Side-chain swaps in a minibinder against a Bacteroidales ATP-binding protein

The target is an ATP-binding protein from Bacteroidales, or possibly one domain of it: LLYVKAFIERMIELARHQNPCDTICFHTEISPADLILYADENLIAQVVINLLKNAIQAIGSQPDGRIELRAYCNDMEEIWIEIKNNGPEIPSEIAEHIFIPFFTTKENGSGIGLSISRQIMRLSGGSLTLLREKETTFILKFK

The starting binder is: QSSSFFFFFLSEEQEEILEEELEEFFSTEPDDAEEAVRAIFRFESRLIRNRVLLDVDDLEEIYRKFLEKNGFSREEVREASKRIYERDQ

All structures and outcomes described here are computed predictions rather than measurements.

The first design applies Phe5→Val/Val77→His to the starting binder, which serves as the template. Loop residue Phe5 grazes the target's Leu14, and Val77 in helix 4 rests against its Phe102. The change is predicted to be neutral for binding. Val5 brushes the target's Gln18 and Ile49, while His77 still meets Phe102, which may explain the tolerance. The template stays.

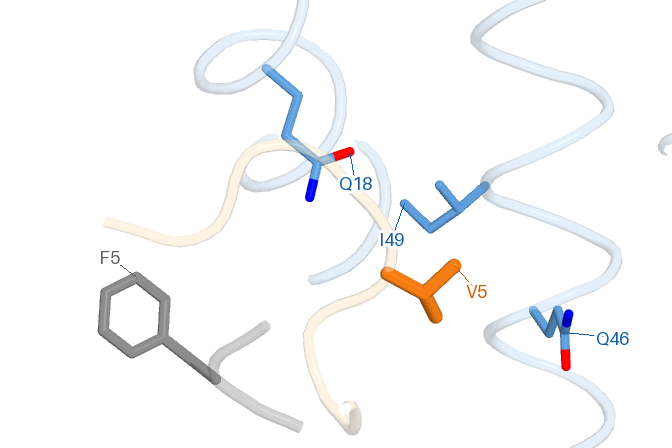
Phe5→Val near target Gln18, Gln46 and Ile49, with the old binder overlaid on the new pose, the old side chain gray, the new one orange and target residues blue. Here and below, any dashes link polar atoms that lie close in one sampled model; some don't hold up in repeat predictions, and the text doesn't count them.

The next design is Phe8→Tyr/Ile48→Val. Loop residue Phe8 lies against the target's Gln46, and Ile48 in helix 2 sits among its Leu43, Gln119, Ile120 and Leu123. Were the binder to take on both swaps, the expected result would be a loss of binding. Tyr8 keeps its contact, whereas Val48 gains the target's Ile116 but loses Leu43 and Gln119. The shorter side chain may fill this largely hydrophobic patch less well. Neither swap is kept.

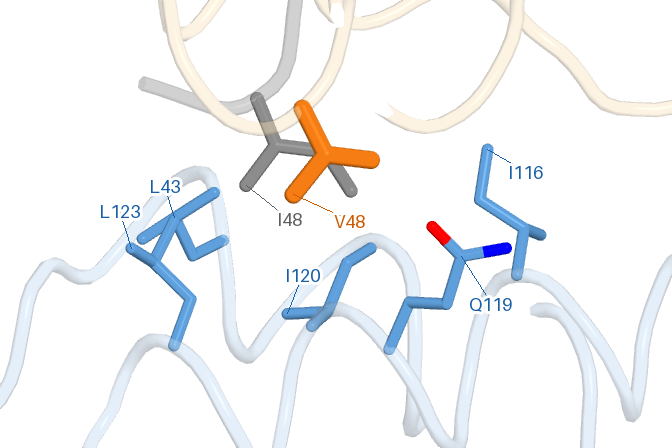
Ile48→Val among target Leu43, Ile116, Gln119, Ile120 and Leu123.

In Leu22→Ile/Arg51→Gly/Glu60→Ala/Lys82→Ile, only Leu22 starts outside the interface. Loop residue Arg51 forms a salt bridge with the target's Asp40, Glu60 in helix 3 hydrogen-bonds to its Ser110, and Lys82 in helix 4 contacts its His97 and Ile100. Predicted recognition of the target is about equal to the template's, so the template remains. Both polar bonds disappear, and Ile82 retains only Ile100. Exposed bonds compete with water, so these two may contribute little.

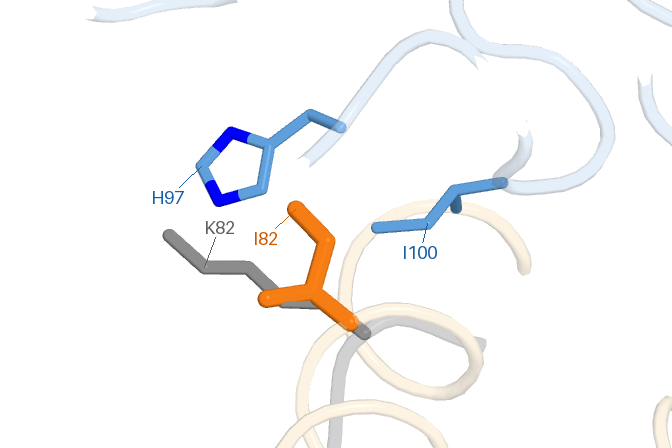
Lys82→Ile beside target His97 and Ile100.

Ser45→Thr/Asp88→Asn alters a helix 2 serine that skims the target's Gln119 and Leu123, and a helix 4 aspartate with no stable contact. The change is predicted to help binding, and this design becomes the template. Thr45 hydrogen-bonds to Gln119 and lies against Leu123, a mixed site that suits its hydroxyl and methyl groups. Asn88 stays off the target, making threonine the likelier cause, although the charge removed at 88 could matter.

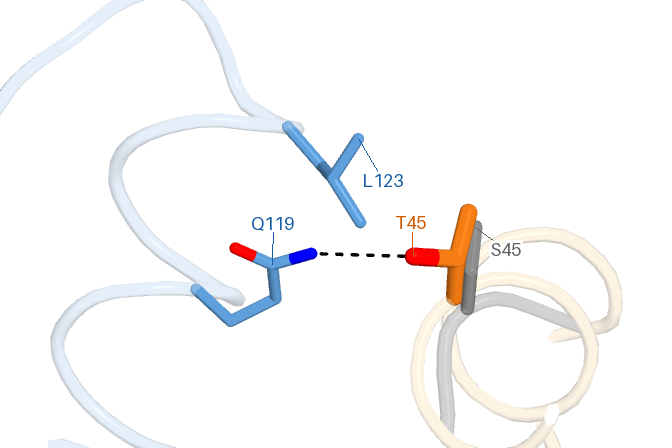
Ser45→Thr beside target Gln119 and Leu123.

Glu44→Asp/Lys82→Arg preserves both charges. Glu44 in helix 2 lightly meets the target's Ser115, Ile116 and Gln119, while Lys82 contacts its His97 and Ile100. With these swaps, the binder would be expected to lose affinity, and they are dropped. Asp44 has no lasting contact, and Arg82 only grazes Ile100. Aspartate is probably too short to reach, and arginine's broad charged tip may sit poorly beside isoleucine.

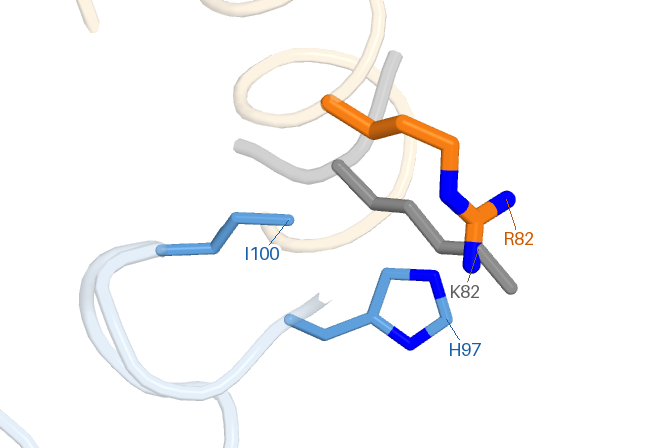
Lys82→Arg beside target His97 and Ile100.

Ile48→Met/Arg51→Thr/Tyr63→His/Tyr85→Arg spans the binding face. Ile48 occupies the patch around the target's Ile120, and Arg51 pairs with its Asp40. Tyr63 in helix 3 contacts the target's Phe102 and Ile112, and Tyr85 in helix 4 its Ile100 and Arg118. Predicted recognition is far poorer than the template's, and the design is discarded. No reliable bound arrangement emerges, so contacts cannot explain the loss. Flexible Met48 may fit badly, or Arg85 may repel the target's Arg118.

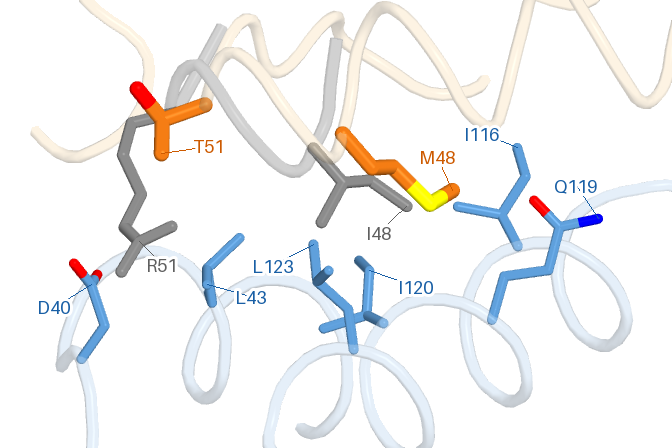
Ile48→Met/Arg51→Thr with target Asp40, Leu43, Ile116, Gln119, Ile120 and Leu123.

Glu44→Gln/Thr45→Leu changes neighbors in helix 2. Glu44 skims the target around Ile116, and Thr45 engages its Gln119 and Leu123. The pair is modelled as neutral for binding and is not adopted. Leu45 keeps Leu123 but cannot hydrogen-bond to Gln119. Gln44 now makes that bond and leans on Ile116, so one position may compensate for the other.

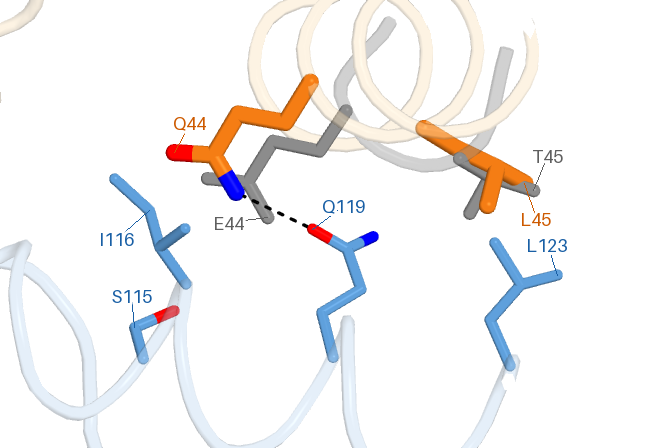
Glu44→Gln/Thr45→Leu with target Ser115, Ile116, Gln119 and Leu123.

Tyr63→Leu/Leu67→Tyr exchanges two side chains a turn apart in helix 3. Both contact the target's Phe102, and Tyr63 also meets its Ile112. Were the binder to take on this exchange, binding would be expected to improve, and it enters the template. The partners stay the same, but the binder's Phe5, Phe41 and Glu44 settle against the target's Leu14, Gln119 and Ile116, respectively. Moving the ring may seat the whole binder better, though local contacts do not show how.

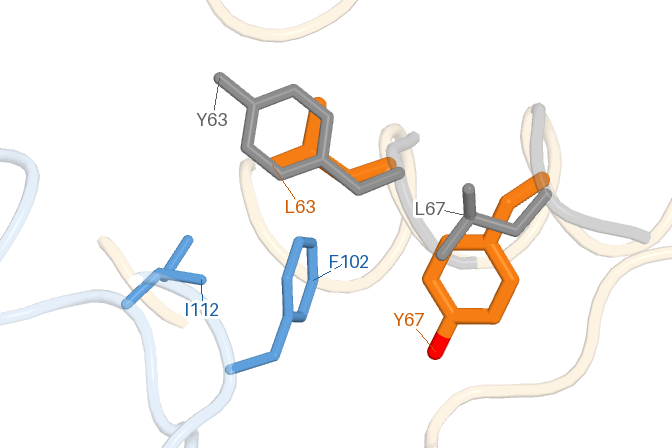
Tyr63→Leu/Leu67→Tyr with target Phe102 and Ile112.

In Leu53→Ala/Lys82→Ile, the loop leucine lies against the target's Asn42, Leu43 and Gln46, and the lysine sits by its Ile100. Predicted recognition improves over the template, and both swaps are carried forward. Ala53 keeps all three partners, and Ile82 offers Ile100 a nonpolar surface. The binder's Val56 gains the target's Asn50, and Ser81 hydrogen-bonds to the backbone of its Pro101. Since Ile82 appeared earlier in a neutral design, the smaller alanine may be responsible, perhaps letting the loop settle closer.

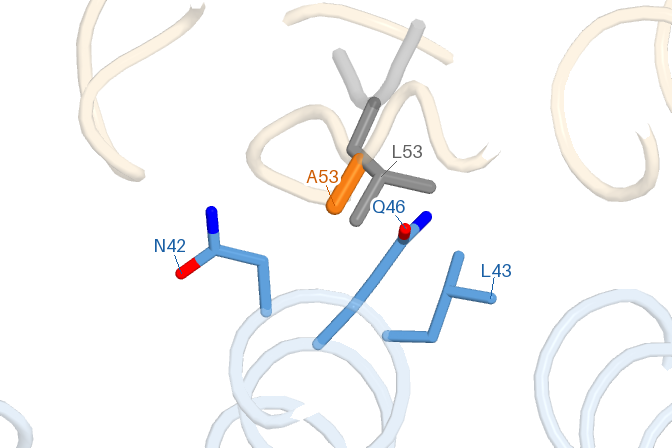
Leu53→Ala against target Asn42, Leu43 and Gln46.

Arg49→Leu/Arg78→Phe removes two positive charges. Arg49 in helix 2 grazes the target's Leu123, and Arg78 in helix 4 lies along its Phe102 and Phe103. The computed effect on binding is neutral, leaving the template unchanged. Leu49 remains peripheral. Phe78 keeps both aromatic partners and adds the target's Ile100, but the hydrogen bond from binder Ser81 is lost, possibly offsetting the extra contact.

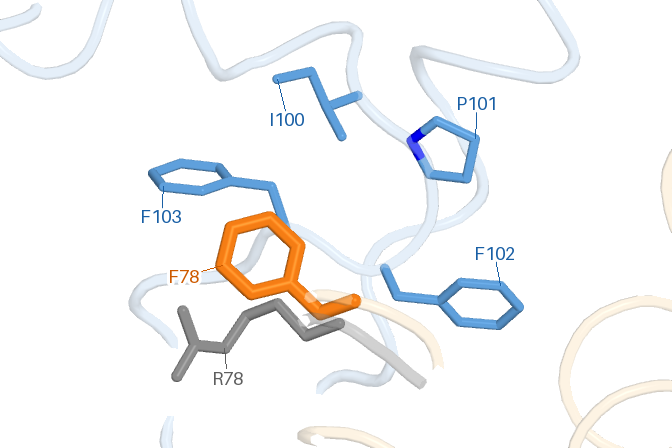
Arg78→Phe with target Ile100, Pro101, Phe102 and Phe103.

Asp57→Asn/Ser81→Val replaces a helix 3 aspartate salt-bridged to the target's Lys53 and the helix 4 serine bonded to its Pro101 backbone. Adopting them would bring a predicted loss of binding, so the template stands. Asn57 keeps only a hydrogen bond to Lys53. Val81 touches the target's Pro101 and Phe102 but has no hydroxyl, and binder Ile82 loses the target's Ile100. Both the lost charge pair and crowding at 81 are plausible causes.

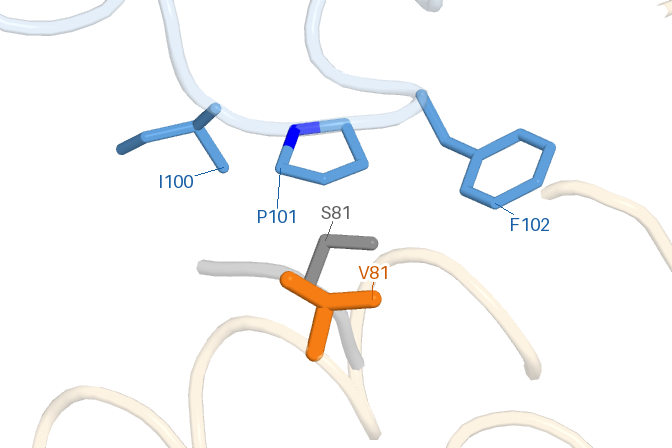
Ser81→Val with target Ile100, Pro101 and Phe102.

Arg51→Lys/Leu54→Val falls in the loop between helices 2 and 3. Arg51 pairs with the target's Asp40, and the Leu54 backbone hydrogen-bonds to its Gln46. Modelled recognition roughly matches that of the template, which is retained. Lys51 contacts the target's Asp40 and Leu43 without a salt bridge, again suggesting that the bridge is dispensable. Val54 preserves the hydrogen bond, which needs no particular side chain.

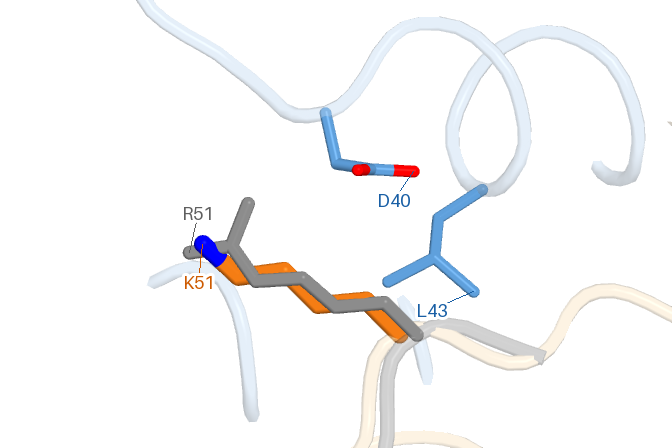
Arg51→Lys beside target Asp40 and Leu43.

The next design is Leu63→Val/Ser81→Leu. In this template Leu63 rests on the target's Ile112, and Ser81 bonds to its Pro101 backbone. The change is predicted to hurt binding severely and is rejected. Val63 trades Ile112 for the target's Phe102. Leu81 meets Ile100, Pro101 and Phe102, while the binder's Arg74, Arg78 and Ile82 each lose a contact. As with valine, added bulk at 81 may wedge helix 4 away, although Val63 could share the blame.

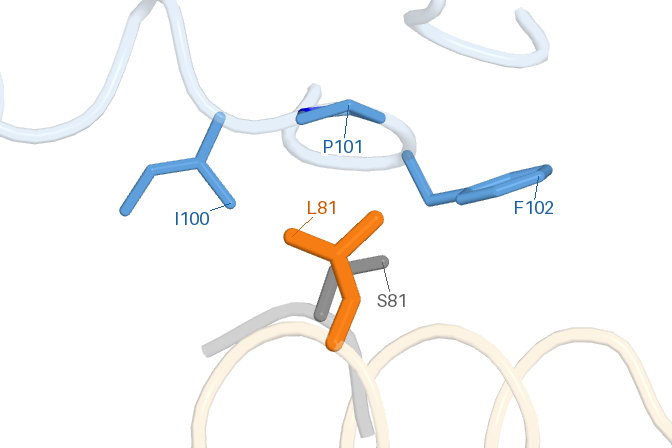
Ser81→Leu with target Ile100, Pro101 and Phe102.

Phe41→Val/Asp55→Leu alters a helix 2 ring lying against the target's Gln119 and a loop aspartate salt-bridged to its Lys53. Were the binder to take on both, no real change in binding would be expected, and neither is kept. Val41 only brushes Gln119, and Leu55 leaves the interface. The original contacts appear expendable, perhaps because binder Asp57 also pairs with Lys53.

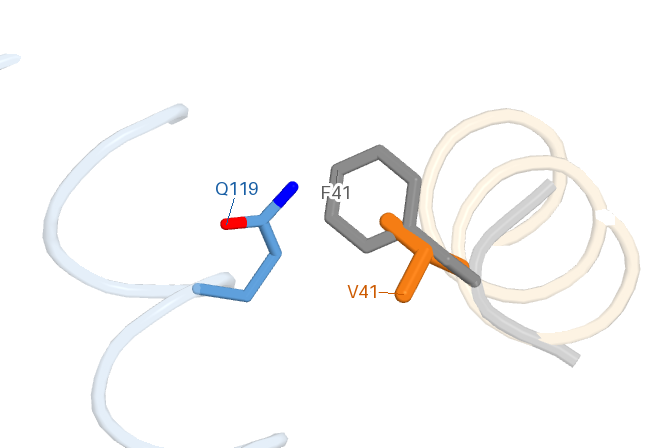
Phe41→Val beside target Gln119.

Arg51→Gly/Arg74→Gln removes the arginine paired with the target's Asp40 and another, in helix 4, that rests on its Ser110. Predicted recognition is about level with the template, which again stays. Gly51 makes only faint contact, while Gln74 hydrogen-bonds to the backbone of the target's Gly109 and Ser110. A neutral amide seems sufficient beside this loop.

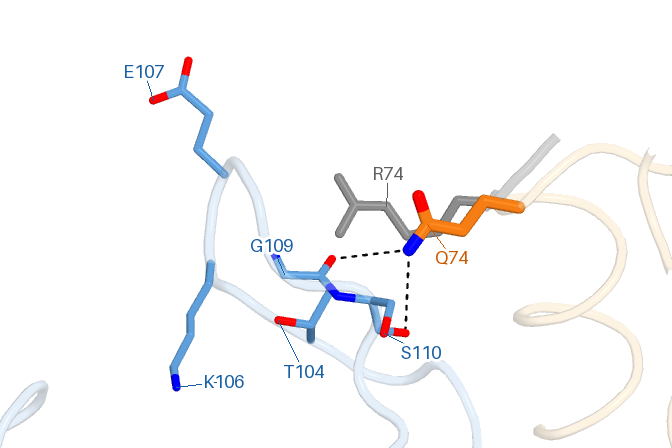
Arg74→Gln with target Thr104, Lys106, Glu107, Gly109 and Ser110.

In Ile40→Pro/Asp57→Tyr/Arg74→Gln/Val77→Thr, Ile40 of helix 2 and Val77 both contact the target's Phe102, Asp57 pairs with its Lys53, and Arg74 meets its Ser110. The change is predicted to hurt binding greatly and is set aside. Pro40 loses Phe102, Thr77 scarcely reaches it, and Gln74 only grazes the target's Gly109. Tyr57 hydrogen-bonds to the target's Asn19 and touches Lys53 without a salt bridge. Since Gln74 was tolerated before, likelier causes are proline distorting helix 2, thinner cover over Phe102 and the lost charge pair.

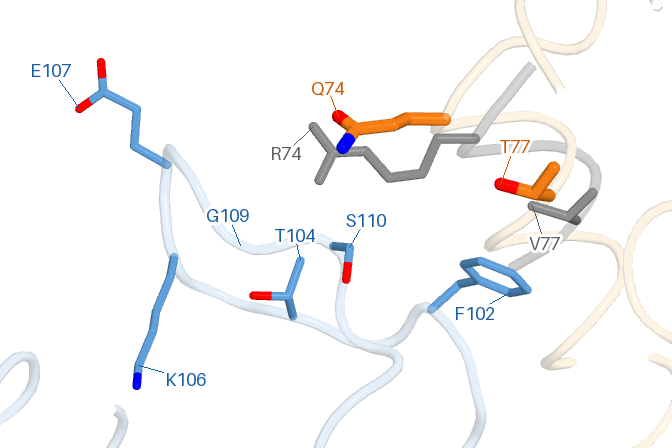
Arg74→Gln/Val77→Thr with target Phe102, Thr104, Lys106, Glu107, Gly109 and Ser110.

Arg49→Lys/Glu60→Met changes a residue skimming the target's Leu123 and one lying against its Ser110 and Ile112. With these swaps, predicted binding would be essentially unchanged, so the template is kept. Lys49 stays marginal, and Met60 adds the target's Phe102 to the existing partners. Position 60 appears permissive, as alanine suggested earlier.

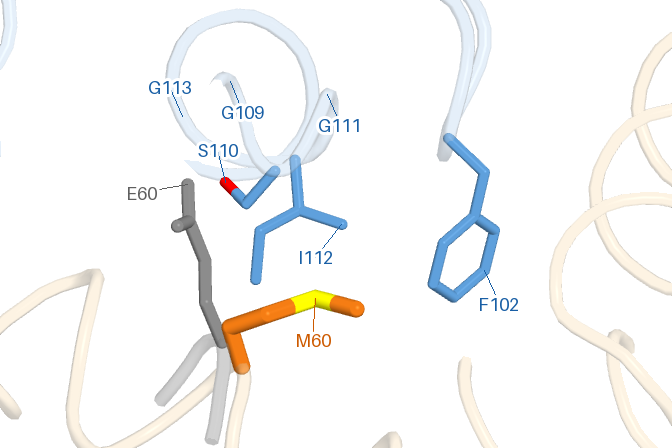
Glu60→Met with target Phe102 and the stretch from Gly109 to Gly113.

In Glu44→Arg/Arg51→Gly/Glu60→Ala/Leu63→His, the old residues contact the target at Ile116 (Glu44), Asp40 (Arg51), Ser110 (Glu60) and Ile112 (Glu60 and Leu63). Predicted recognition is improved over the template, and all four swaps are adopted. Arg44 lies along the target's Ile116 and Gln119 and hydrogen-bonds to Gln119 and to both the side chain and backbone of Ser115. His63 contacts Phe102 and Ile112, Ala60 keeps Ile112, Gly51 hardly participates, and Ser81 loses its hydrogen bond. Gly51 and Ala60 previously appeared in a neutral design, so arginine's reach and multiple donors are a plausible source of the gain. His63 may also contribute, although it featured in an earlier large loss.

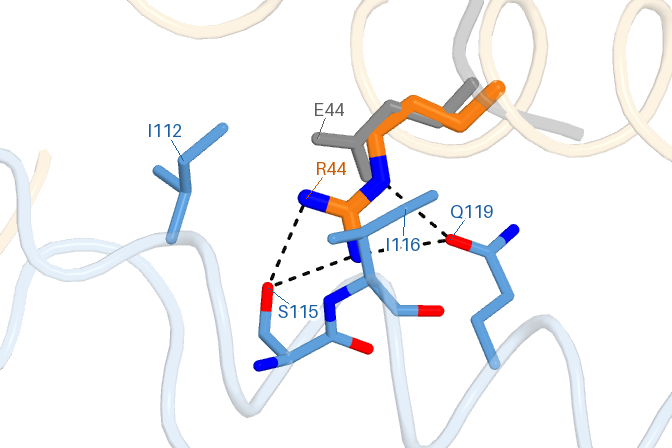
Glu44→Arg with target Ile112, Ser115, Ile116 and Gln119.

This design is the best overall and is predicted to bind far better than the starting binder: QSSSFFFFFLSEEQEEILEEELEEFFSTEPDDAEEAVRAIFRFRTRLIRNGVALDVDDLAEIHRKFYEKNGFSREEVREASIRIYERNQ

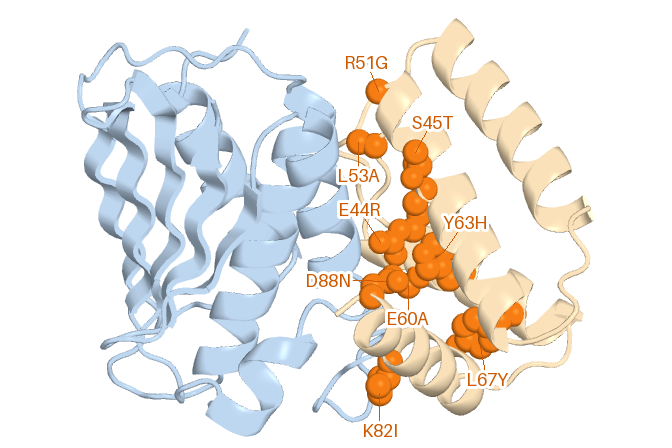
The final complex, with the target pale blue, the binder pale orange and side chains that differ from the start as orange spheres.

The predictions favor a binder that covers two hydrophobic regions of the target. Around the target's Ile116, Ile120 and Leu123, they favor isoleucine at binder position 48, accompanied by Arg44 and Thr45 to hydrogen-bond with the target's Ser115 and Gln119. Around its Ile100, Phe102 and Ile112, they favor nonpolar or ring-bearing side chains: Ile40, leucine or histidine at 63, Tyr67, Val77, Ile82 and Tyr85. Small residues suit binder positions 53 and 81, and aspartate at 57 complements the target's Lys53. Binder positions 49, 51, 55 and 60 appear forgiving.

The predictions disfavor extra bulk at 81, valine or methionine at 48, proline at 40, a short side chain at 44, arginine at 82 or 85, and loss of the charge at 57. Because every design combines swaps, these preferences are inferences rather than isolated effects.